Mutating a nanobody against a bacterial macro domain-containing protein

The target was a bacterial macro domain-containing protein: MPAYATTTAGALNAKWVIHTVGPNYGVGNRNPELLTSCYRRVLEVADALGARSIAFPLISAGVYRWPLRDAVKIAVTTLLTTETNVADIRIVAFTEDTFELIETVLTQCGKGVNC

The starting nanobody, numbered sequentially along its chain, was: QVQLVESGGGLVQAGGSLRLSCAASGNISDIRVMGWYRQTPGSQRELVATIGSNLGRGAGNTNYVDSVKGRFTISGDNAKNTVYLQMSSLKPEDTAVYYCNLRQFSSRLLRLRNYWGQGTQVTVSS

Predicted complex (target, then binder):
């Protein structure tokens, strides 16, 4: 099961940092529910803290090698369908190329194309 | 910038029916989930039903809390950005303020926002 912890953000432009360990696809932890559970558990912690906004990276899409298309679909589907009091949820893309790829995947999925 | 307006609440006798409507206006995304929650004084808001967007899953995925299954039906009209809750076989314990909820995702902004309506009262008398 993924481990979760929270700390105060210190000098960051945020009140809290919520720590999670995403599943490592590259070494065989490829059940989509493992990744779904990371987002759900983080939102549970955010609700308990009373957070009104949160930002996520694409969990496990970097060095843990989740295929990007699947990671985006899981992230957006989970965030849309998980009950939460958090009003504003963002996915942070650290490069323009990653941002454009995410937008492309979501446009294709929204039109019913296989993701 | 998004507003949700509920309507259709009111007073009804046990065993009766009501139809709630929620119209969303403003900048509405195709990637969204809408639904209904209810709340009684002194309690937390409770999920009643949701209807989901078409993001790689079947269109109109619905979900219901167990206590309303078989009695309530959620449906949507995407052209009007409106969802409906058909409530049948109403019981006094269904008495609550019913809130519309919209969660939507902007692919351009990579941002999900969560909006709530003002609520509409449903009162079921015995």
């Amino acid at each position: 099961m993924p481990a979760y912890a929270t700390t105060t953000a210190g000098a960051l432009n945020a009140k809290w940092v919520i720590h999670t360990v995403g599943p490592n696809y590259g070494v065989g932890n490829r059940n989509p529910e493992l990744l779904t559970s990371c987002y759900r558990r983080v939102l549970e912690v955010a609700d308990a803290l009373g957070a009104r906004s949160i930002a996520f990276p694409l969990i496990s899409a970097g060095v843990y090698r989740w295929p990007l298309r699947d990671a985006v679909k899981i992230a957006v589907t989970t965030l849309l369908t998980t009950e939460t009091n958090v009003a504003d949820i963002r996915i942070v893309a650290f490069t323009e190329d990653t941002f454009e790829l995410i937008e492309t995947v979501l446009t294709q999925c929204g039109k019913g194309v296989n993701c | 910038q998004v507003q949700l307006v509920e309507s259709g609440g009111g007073l009804v006798q046990a065993g009766g029916s009501l139809r709630l409507s929620c119209a969303a206006s403003g900048n509405i995304s195709d990637i969204r989930v809408m639904g209904w929650y209810r709340q009684t004084p002194g309690s937390q808001r409770e999920l009643v039903a949701t209807i989901g967007s078409n993001l790689g899953r079947g269109a109109g995925n619905t979900n219901y809390v167990d206590s309303v299954k078989g009695r309530f039906t959620i449906s949507g009209d995407n052209a009007k950005n409106t969802v409906y809750l058909q409530m049948s076989s109403l019981k006094p314990e269904d008495t609550a303020v019913y809130y519309c909820n919209l969660r939507q995702f902007s692919s351009r902004l990579l941002r999900l926002r969560n909006y709530w309506g003002q609520g509409t009262q449903v009162t079921v008398s015995s």

Every structure and every gain, loss or neutral effect described here is a computed estimate, not a measurement.

The first variant changed Ser107 to Ile and Leu110 to Ala, both in CDR3. It underperformed the starting design in silico. Ala110 kept a backbone hydrogen bond to the target's Ile91 but lost leucine's packing against Ile91, Phe99 and Ile102. Ile107 added contact with the target's Glu103, which probably could not make up for uncovering that hydrophobic patch. The starting design remained the parent.

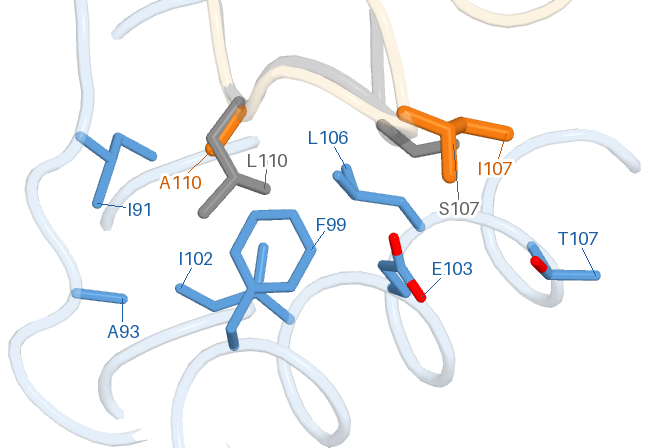
Leu110 to Ala and Ser107 to Ile near the target's Ile91, Phe99 and Leu106, with old side chains gray, new ones orange and target residues blue. In every panel, a dashed line is a polar contact in that particular model; the description keeps to bonds found in a majority of the models.

Changing Leu112 to Trp in CDR3 gave a large predicted loss. Leucine had rested against the target's Leu79, Leu80 and Ile89. Tryptophan kept these contacts and reached Val76, Arg90 and Ile91 too, while the nanobody's Phe105 lost contact with Ile91. The bulky ring may have crowded the site, a reminder that extra contacts need not mean a better fit.

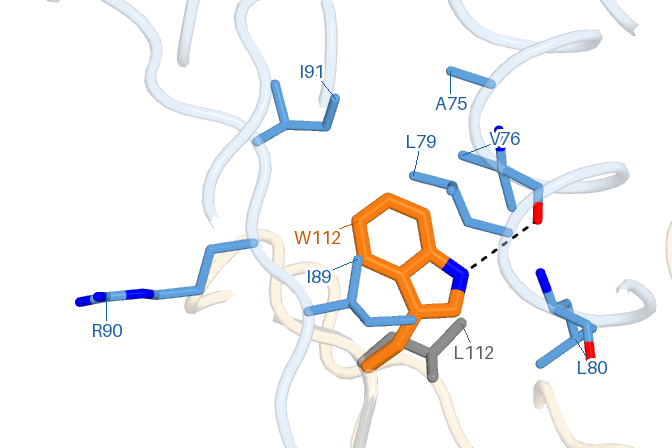
Leu112 to Trp among the target's Val76, Leu79, Leu80, Ile89 and Ile91.

With Leu110 to Gln and Leu112 to Ile together, the nanobody came out behind in the prediction. Both positions kept their backbone hydrogen bonds, but Gln110 stopped packing against the target's Ile91, and Ile112 against Ile89. The nanobody's Leu55 and Phe105 also lost contact with the target's Val76. A polar amide beside hydrophobic Phe99 and Ile102 was a plausible cost, though the two mutations could not be judged separately.

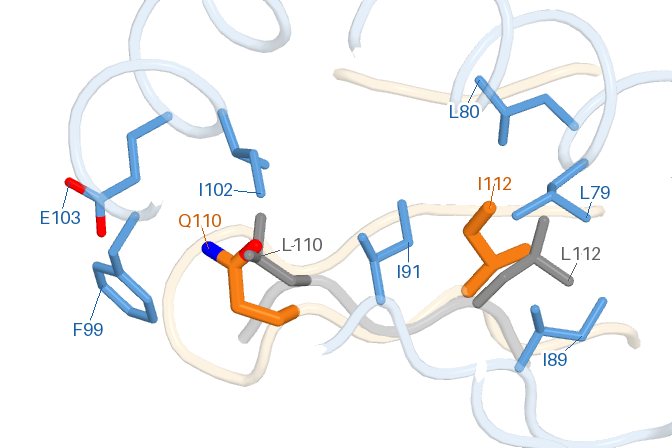
Leu110 to Gln and Leu112 to Ile beside the target's Leu80, Ile89, Ile91 and Phe99.

Another CDR3 variant combined Arg108 to Gly, Arg111 to Gly and Leu112 to Ala. It was less likely to bind, by the model. Position 108 hardly met the target either way. Gly111, however, gave up a salt bridge to the target's Asp88, and Ala112 was too short to reach Leu79 and Leu80. The nanobody's Asn114 also let go of the target's Ala87. Together, these losses likely loosened the loop's hold.

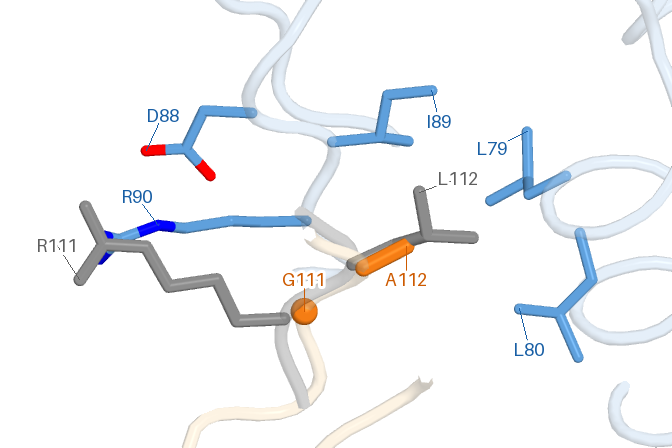
Leu112 to Ala and Arg111 to Gly near the target's Leu79, Leu80, Asp88 and Arg90.

Arg103 to Met, Ser107 to Thr and Arg111 to Tyr, all in CDR3, made a far poorer predicted binder. The model could not place it with confidence. In the parent, Arg103 had packed against the target's Leu80 and Glu83 and hydrogen-bonded to the backbone of Thr82, while Arg111 paired with Asp88. Losing both charged side chains may have removed the anchors that oriented the loop.

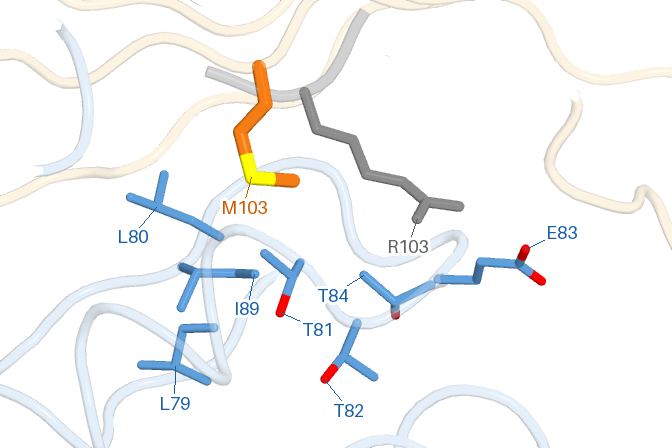
Arg103 to Met beside the target's Leu80, Thr82 and Glu83.

Next came Asn54 to Phe and Gly56 to His in CDR2, with Phe105 to Gly in CDR3. This variant outperformed the parent in silico. Phe54 had no lasting target contact, His56 only grazed the target's Lys111, and Gly105 gave up packing against Val76, Ile91 and Leu106. The nanobody shifted, however. Its Leu55 left the target's Val76 and Thr77, while Arg32 in CDR1 settled against Leu80 and Leu106 and hydrogen-bonded to the latter's backbone. Removing the ring at 105 may have made room for this arrangement, although no mutation was isolated. All three were carried into the new parent.

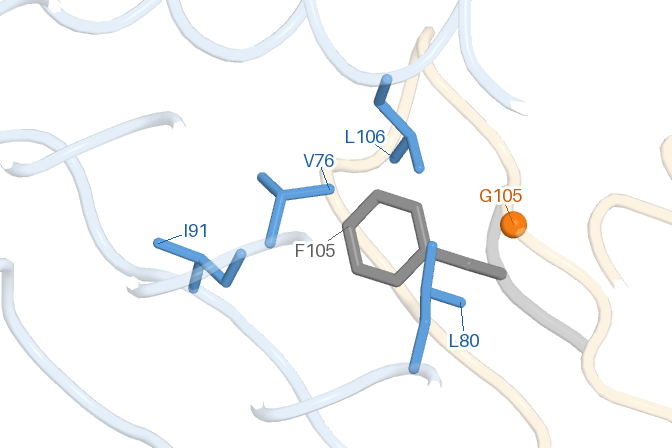
Phe105 to Gly facing the target's Val76, Leu80, Ile91 and Leu106.

On this parent, Leu112 to Ile alone produced a predicted gain. Isoleucine kept the packing against the target's Leu79 and Leu80 and the backbone bond to Ile89, but shed side-chain contact with Ile89 and Leu106. The nanobody's Val33 gained contact with Leu80. These changes did not clearly explain the gain, though isoleucine's preference for an extended backbone may have suited pairing with the target's strand. The same mutation had been part of an earlier loss, with Gln110 and a different parent. This time it was kept.

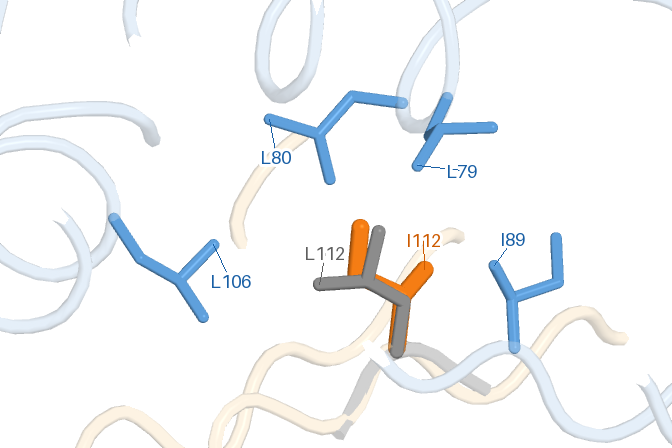
Leu112 to Ile against the target's Leu79, Leu80, Ile89 and Leu106.

The pair Gly105 to Leu and Arg113 to Tyr, in CDR3, came out behind in the prediction. Leu105 packed against the target's Val76 and Leu106, and Tyr113 against Asp88. Yet the nanobody moved: its Ile31 gained contacts, but Arg32 lost the target's Leu80 and a hydrogen bond to Thr107, and framework Tyr37 lost one to Thr81. Bulk at 105 may again have competed with Arg32, though the tyrosine could also have contributed.

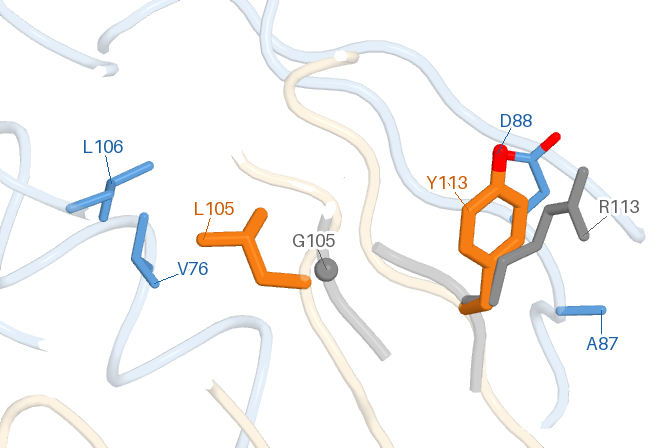
Gly105 to Leu and Arg113 to Tyr near the target's Val76, Leu106 and Asp88.

Phe54 to Asp in CDR2 and Ser107 to Gly in CDR3 gave a better predicted binder. Asp54 formed a backbone hydrogen bond with the target's Gly110, where phenylalanine had made no stable contact. Gly107 traded serine's packing and its bond to the target's Thr107 for a backbone bond to Glu103. Some contacts elsewhere faded, but the nanobody's Arg32 and Arg113 formed salt bridges with the target's Glu103 and Asp88, respectively. Better charge pairing plausibly drove the gain, and both mutations joined the parent.

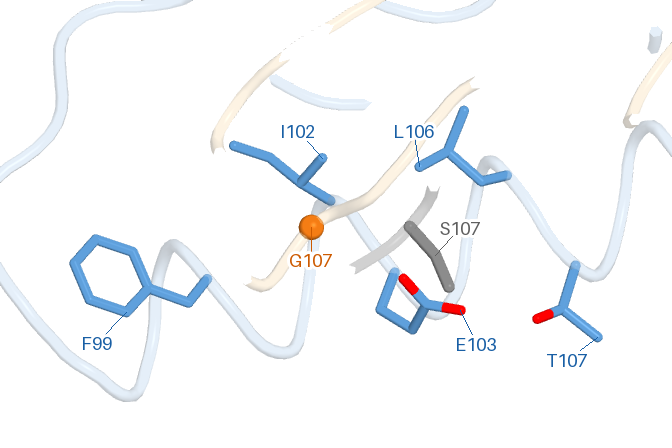
Ser107 to Gly beside the target's Glu103, Leu106 and Thr107.

A variant with Arg103 to Ser and Ile112 to Val was far less likely to bind, by the model, and had no reliable bound position. The parent's Arg103 had hydrogen-bonded to the backbone of the target's Leu79, Leu80 and Thr82, at the end of a helix. Serine was probably too short to do so, and valine offered less surface to the two leucines.

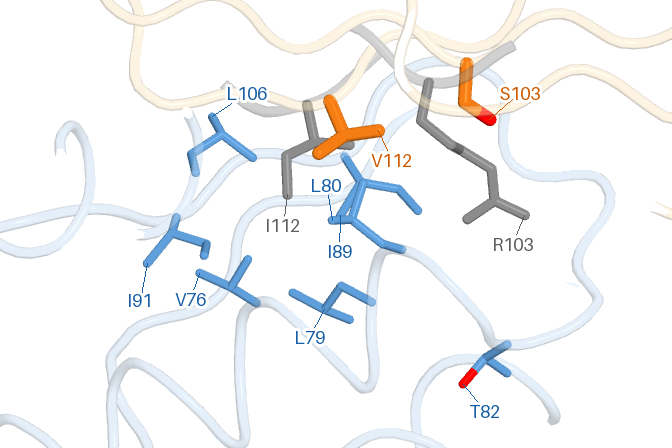
Ile112 to Val and Arg103 to Ser near the target's Leu79, Leu80 and Thr82.

Changing Arg108 to Lys in CDR3 was about neutral in the prediction. Both side chains were positive and only brushed the target's Glu103, so little was at stake. The parent kept arginine.

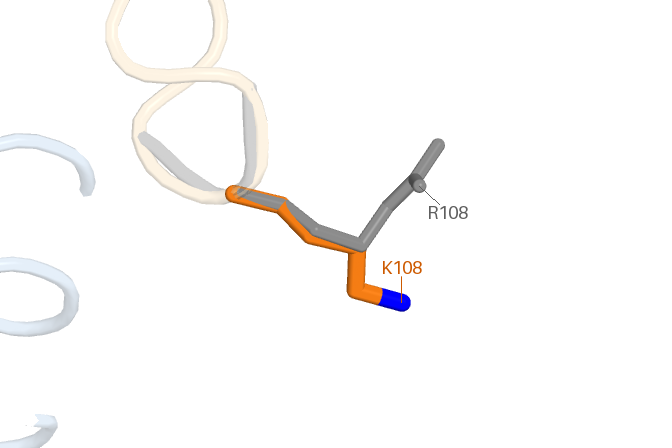
Arg108 to Lys, with no target residue close enough to be drawn.

Val33 to Ala in CDR1, with Leu110 to Ile and Asn114 to Gly in CDR3, underperformed badly in silico. The nanobody bound in a different arrangement. Ala33 lost only faint contacts, and Ile110 still bonded to the target's Ile91 and packed against Phe99. Gly114 lost all of asparagine's hydrogen bonds to the backbone of the target's Thr84, Val86 and Ala87, making it the likeliest, though unproven, cause.

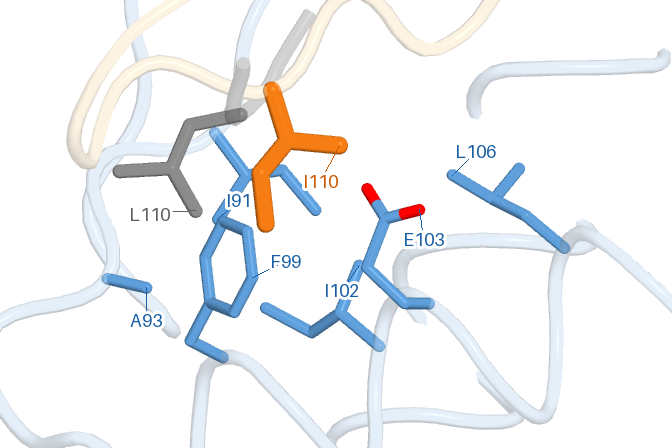
Leu110 to Ile near the target's Ile91, Ala93, Phe99 and Ile102.

Combining Asp54 to Gly, Arg103 to Lys and Arg111 to Glu led to a predicted loss. Gly54 lost the backbone bond to the target's Gly110. Lys103 still bonded to the backbone of Leu80, but not to Leu79 or Thr82, as might be expected when an amine replaces arginine's broad guanidinium group. Glu111 paired with the target's Arg90 but put a negative charge beside Asp88, exchanging one repulsion for another. Any of the three could have contributed.

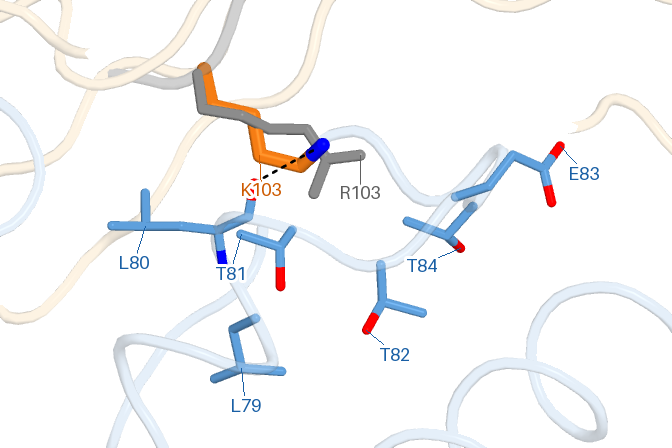
Arg103 to Lys beside the target's Leu79, Leu80 and Thr82.

Arg103 to Asp, Leu110 to Met and Arg113 to Tyr together fell far behind in the prediction. The binding arrangement changed, with Asp103 leaving the helix end to pair with the target's Lys111. Met110 kept its bond to Ile91 and spread across more of the target, but Tyr113 lacked the salt bridge to Asp88. A negative side chain at 103 was probably ill suited to the backbone oxygens that arginine had engaged.

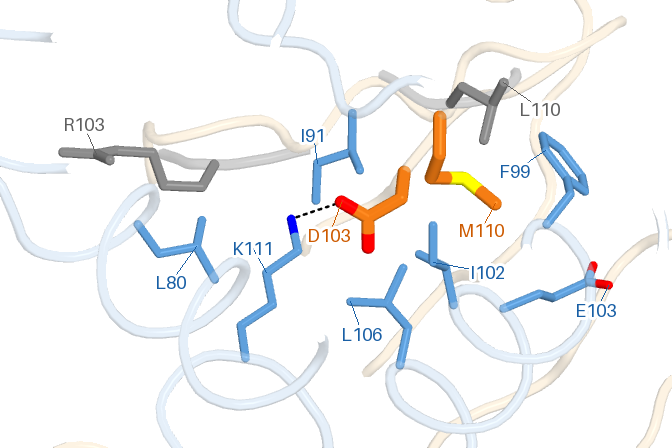
Leu110 to Met and Arg103 to Asp among the target's Leu80, Phe99, Leu106 and Lys111.

Gly52 to Ile in CDR2, with Arg103 to Ile and Arg113 to Lys, brought a large predicted loss. The nanobody sat differently, and none of the new side chains held a consistent contact. Lys113 kept its charge but not the pairing with the target's Asp88. Isoleucine at 103 had no side-chain hydrogen bond donor, which may have let the nanobody drift.

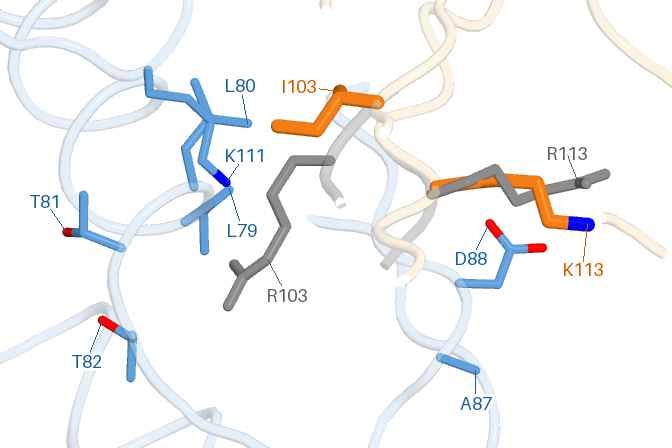
Arg103 to Ile and Arg113 to Lys near the target's Leu80, Thr82 and Asp88.

Arg103 to Leu, on its own, made the nanobody much less likely to bind, by the model. No dependable complex emerged. This isolated a position that had previously changed only alongside others. Leucine could in principle pack against the target's Leu80 but could not replace arginine's hydrogen bonds, suggesting that hydrophobic contact alone was not enough there.

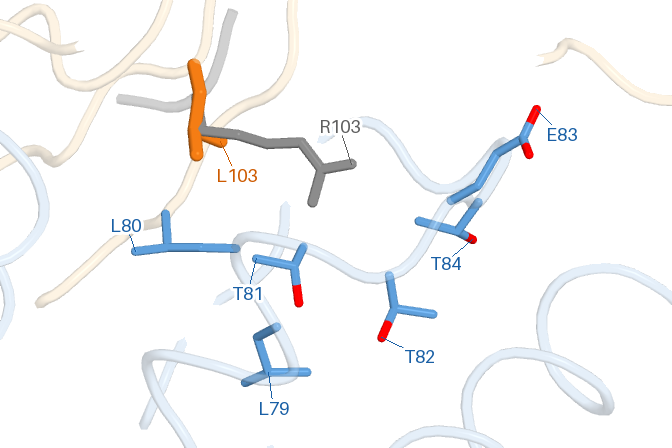
Arg103 to Leu beside the target's Leu79, Leu80 and Thr82.

The best design was therefore the last parent, which differed from the start by Asn54 to Asp, Gly56 to His, Phe105 to Gly, Ser107 to Gly and Leu112 to Ile. It far outperformed the starting design in silico, with a confidently modelled interface.

Its sequence was: QVQLVESGGGLVQAGGSLRLSCAASGNISDIRVMGWYRQTPGSQRELVATIGSDLHRGAGNTNYVDSVKGRFTISGDNAKNTVYLQMSSLKPEDTAVYYCNLRQGSGRLLRIRNYWGQGTQVTVSS

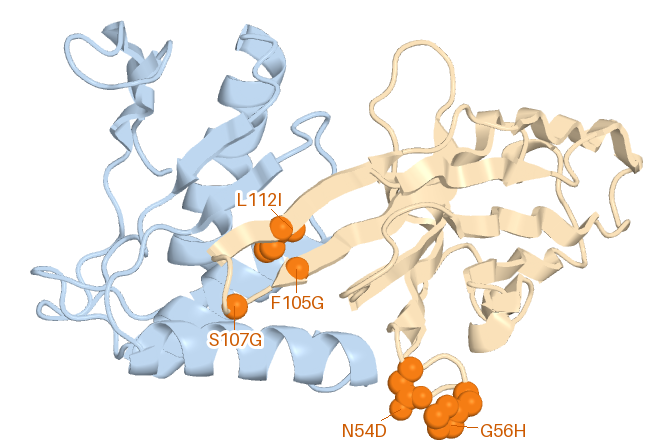
The whole final complex, with the target pale blue, the nanobody pale orange and side chains that differ from the start as orange spheres.

For this target, the predictions favor a CDR3 that pairs with the strand at the target's Ile89 and Ile91, using medium-sized hydrophobic residues: Leu110 against the target's Phe99 and Ile112 against Leu79 and Leu80. They favor Arg103 as a hydrogen bond donor to the backbone of the target's Leu79, Leu80 and Thr82, with Asn114 holding the neighboring loop. On evidence from combined mutations, they also favor Arg111 and Arg113 facing the target's Asp88, and glycines at 105 and 107, which may help the nanobody's Arg32 reach the target's Leu106 and Glu103. They argue against replacing Arg103 or placing tryptophan at 112 and, less directly, against a small or polar residue at 110, bulk at 105 or glycine at 114.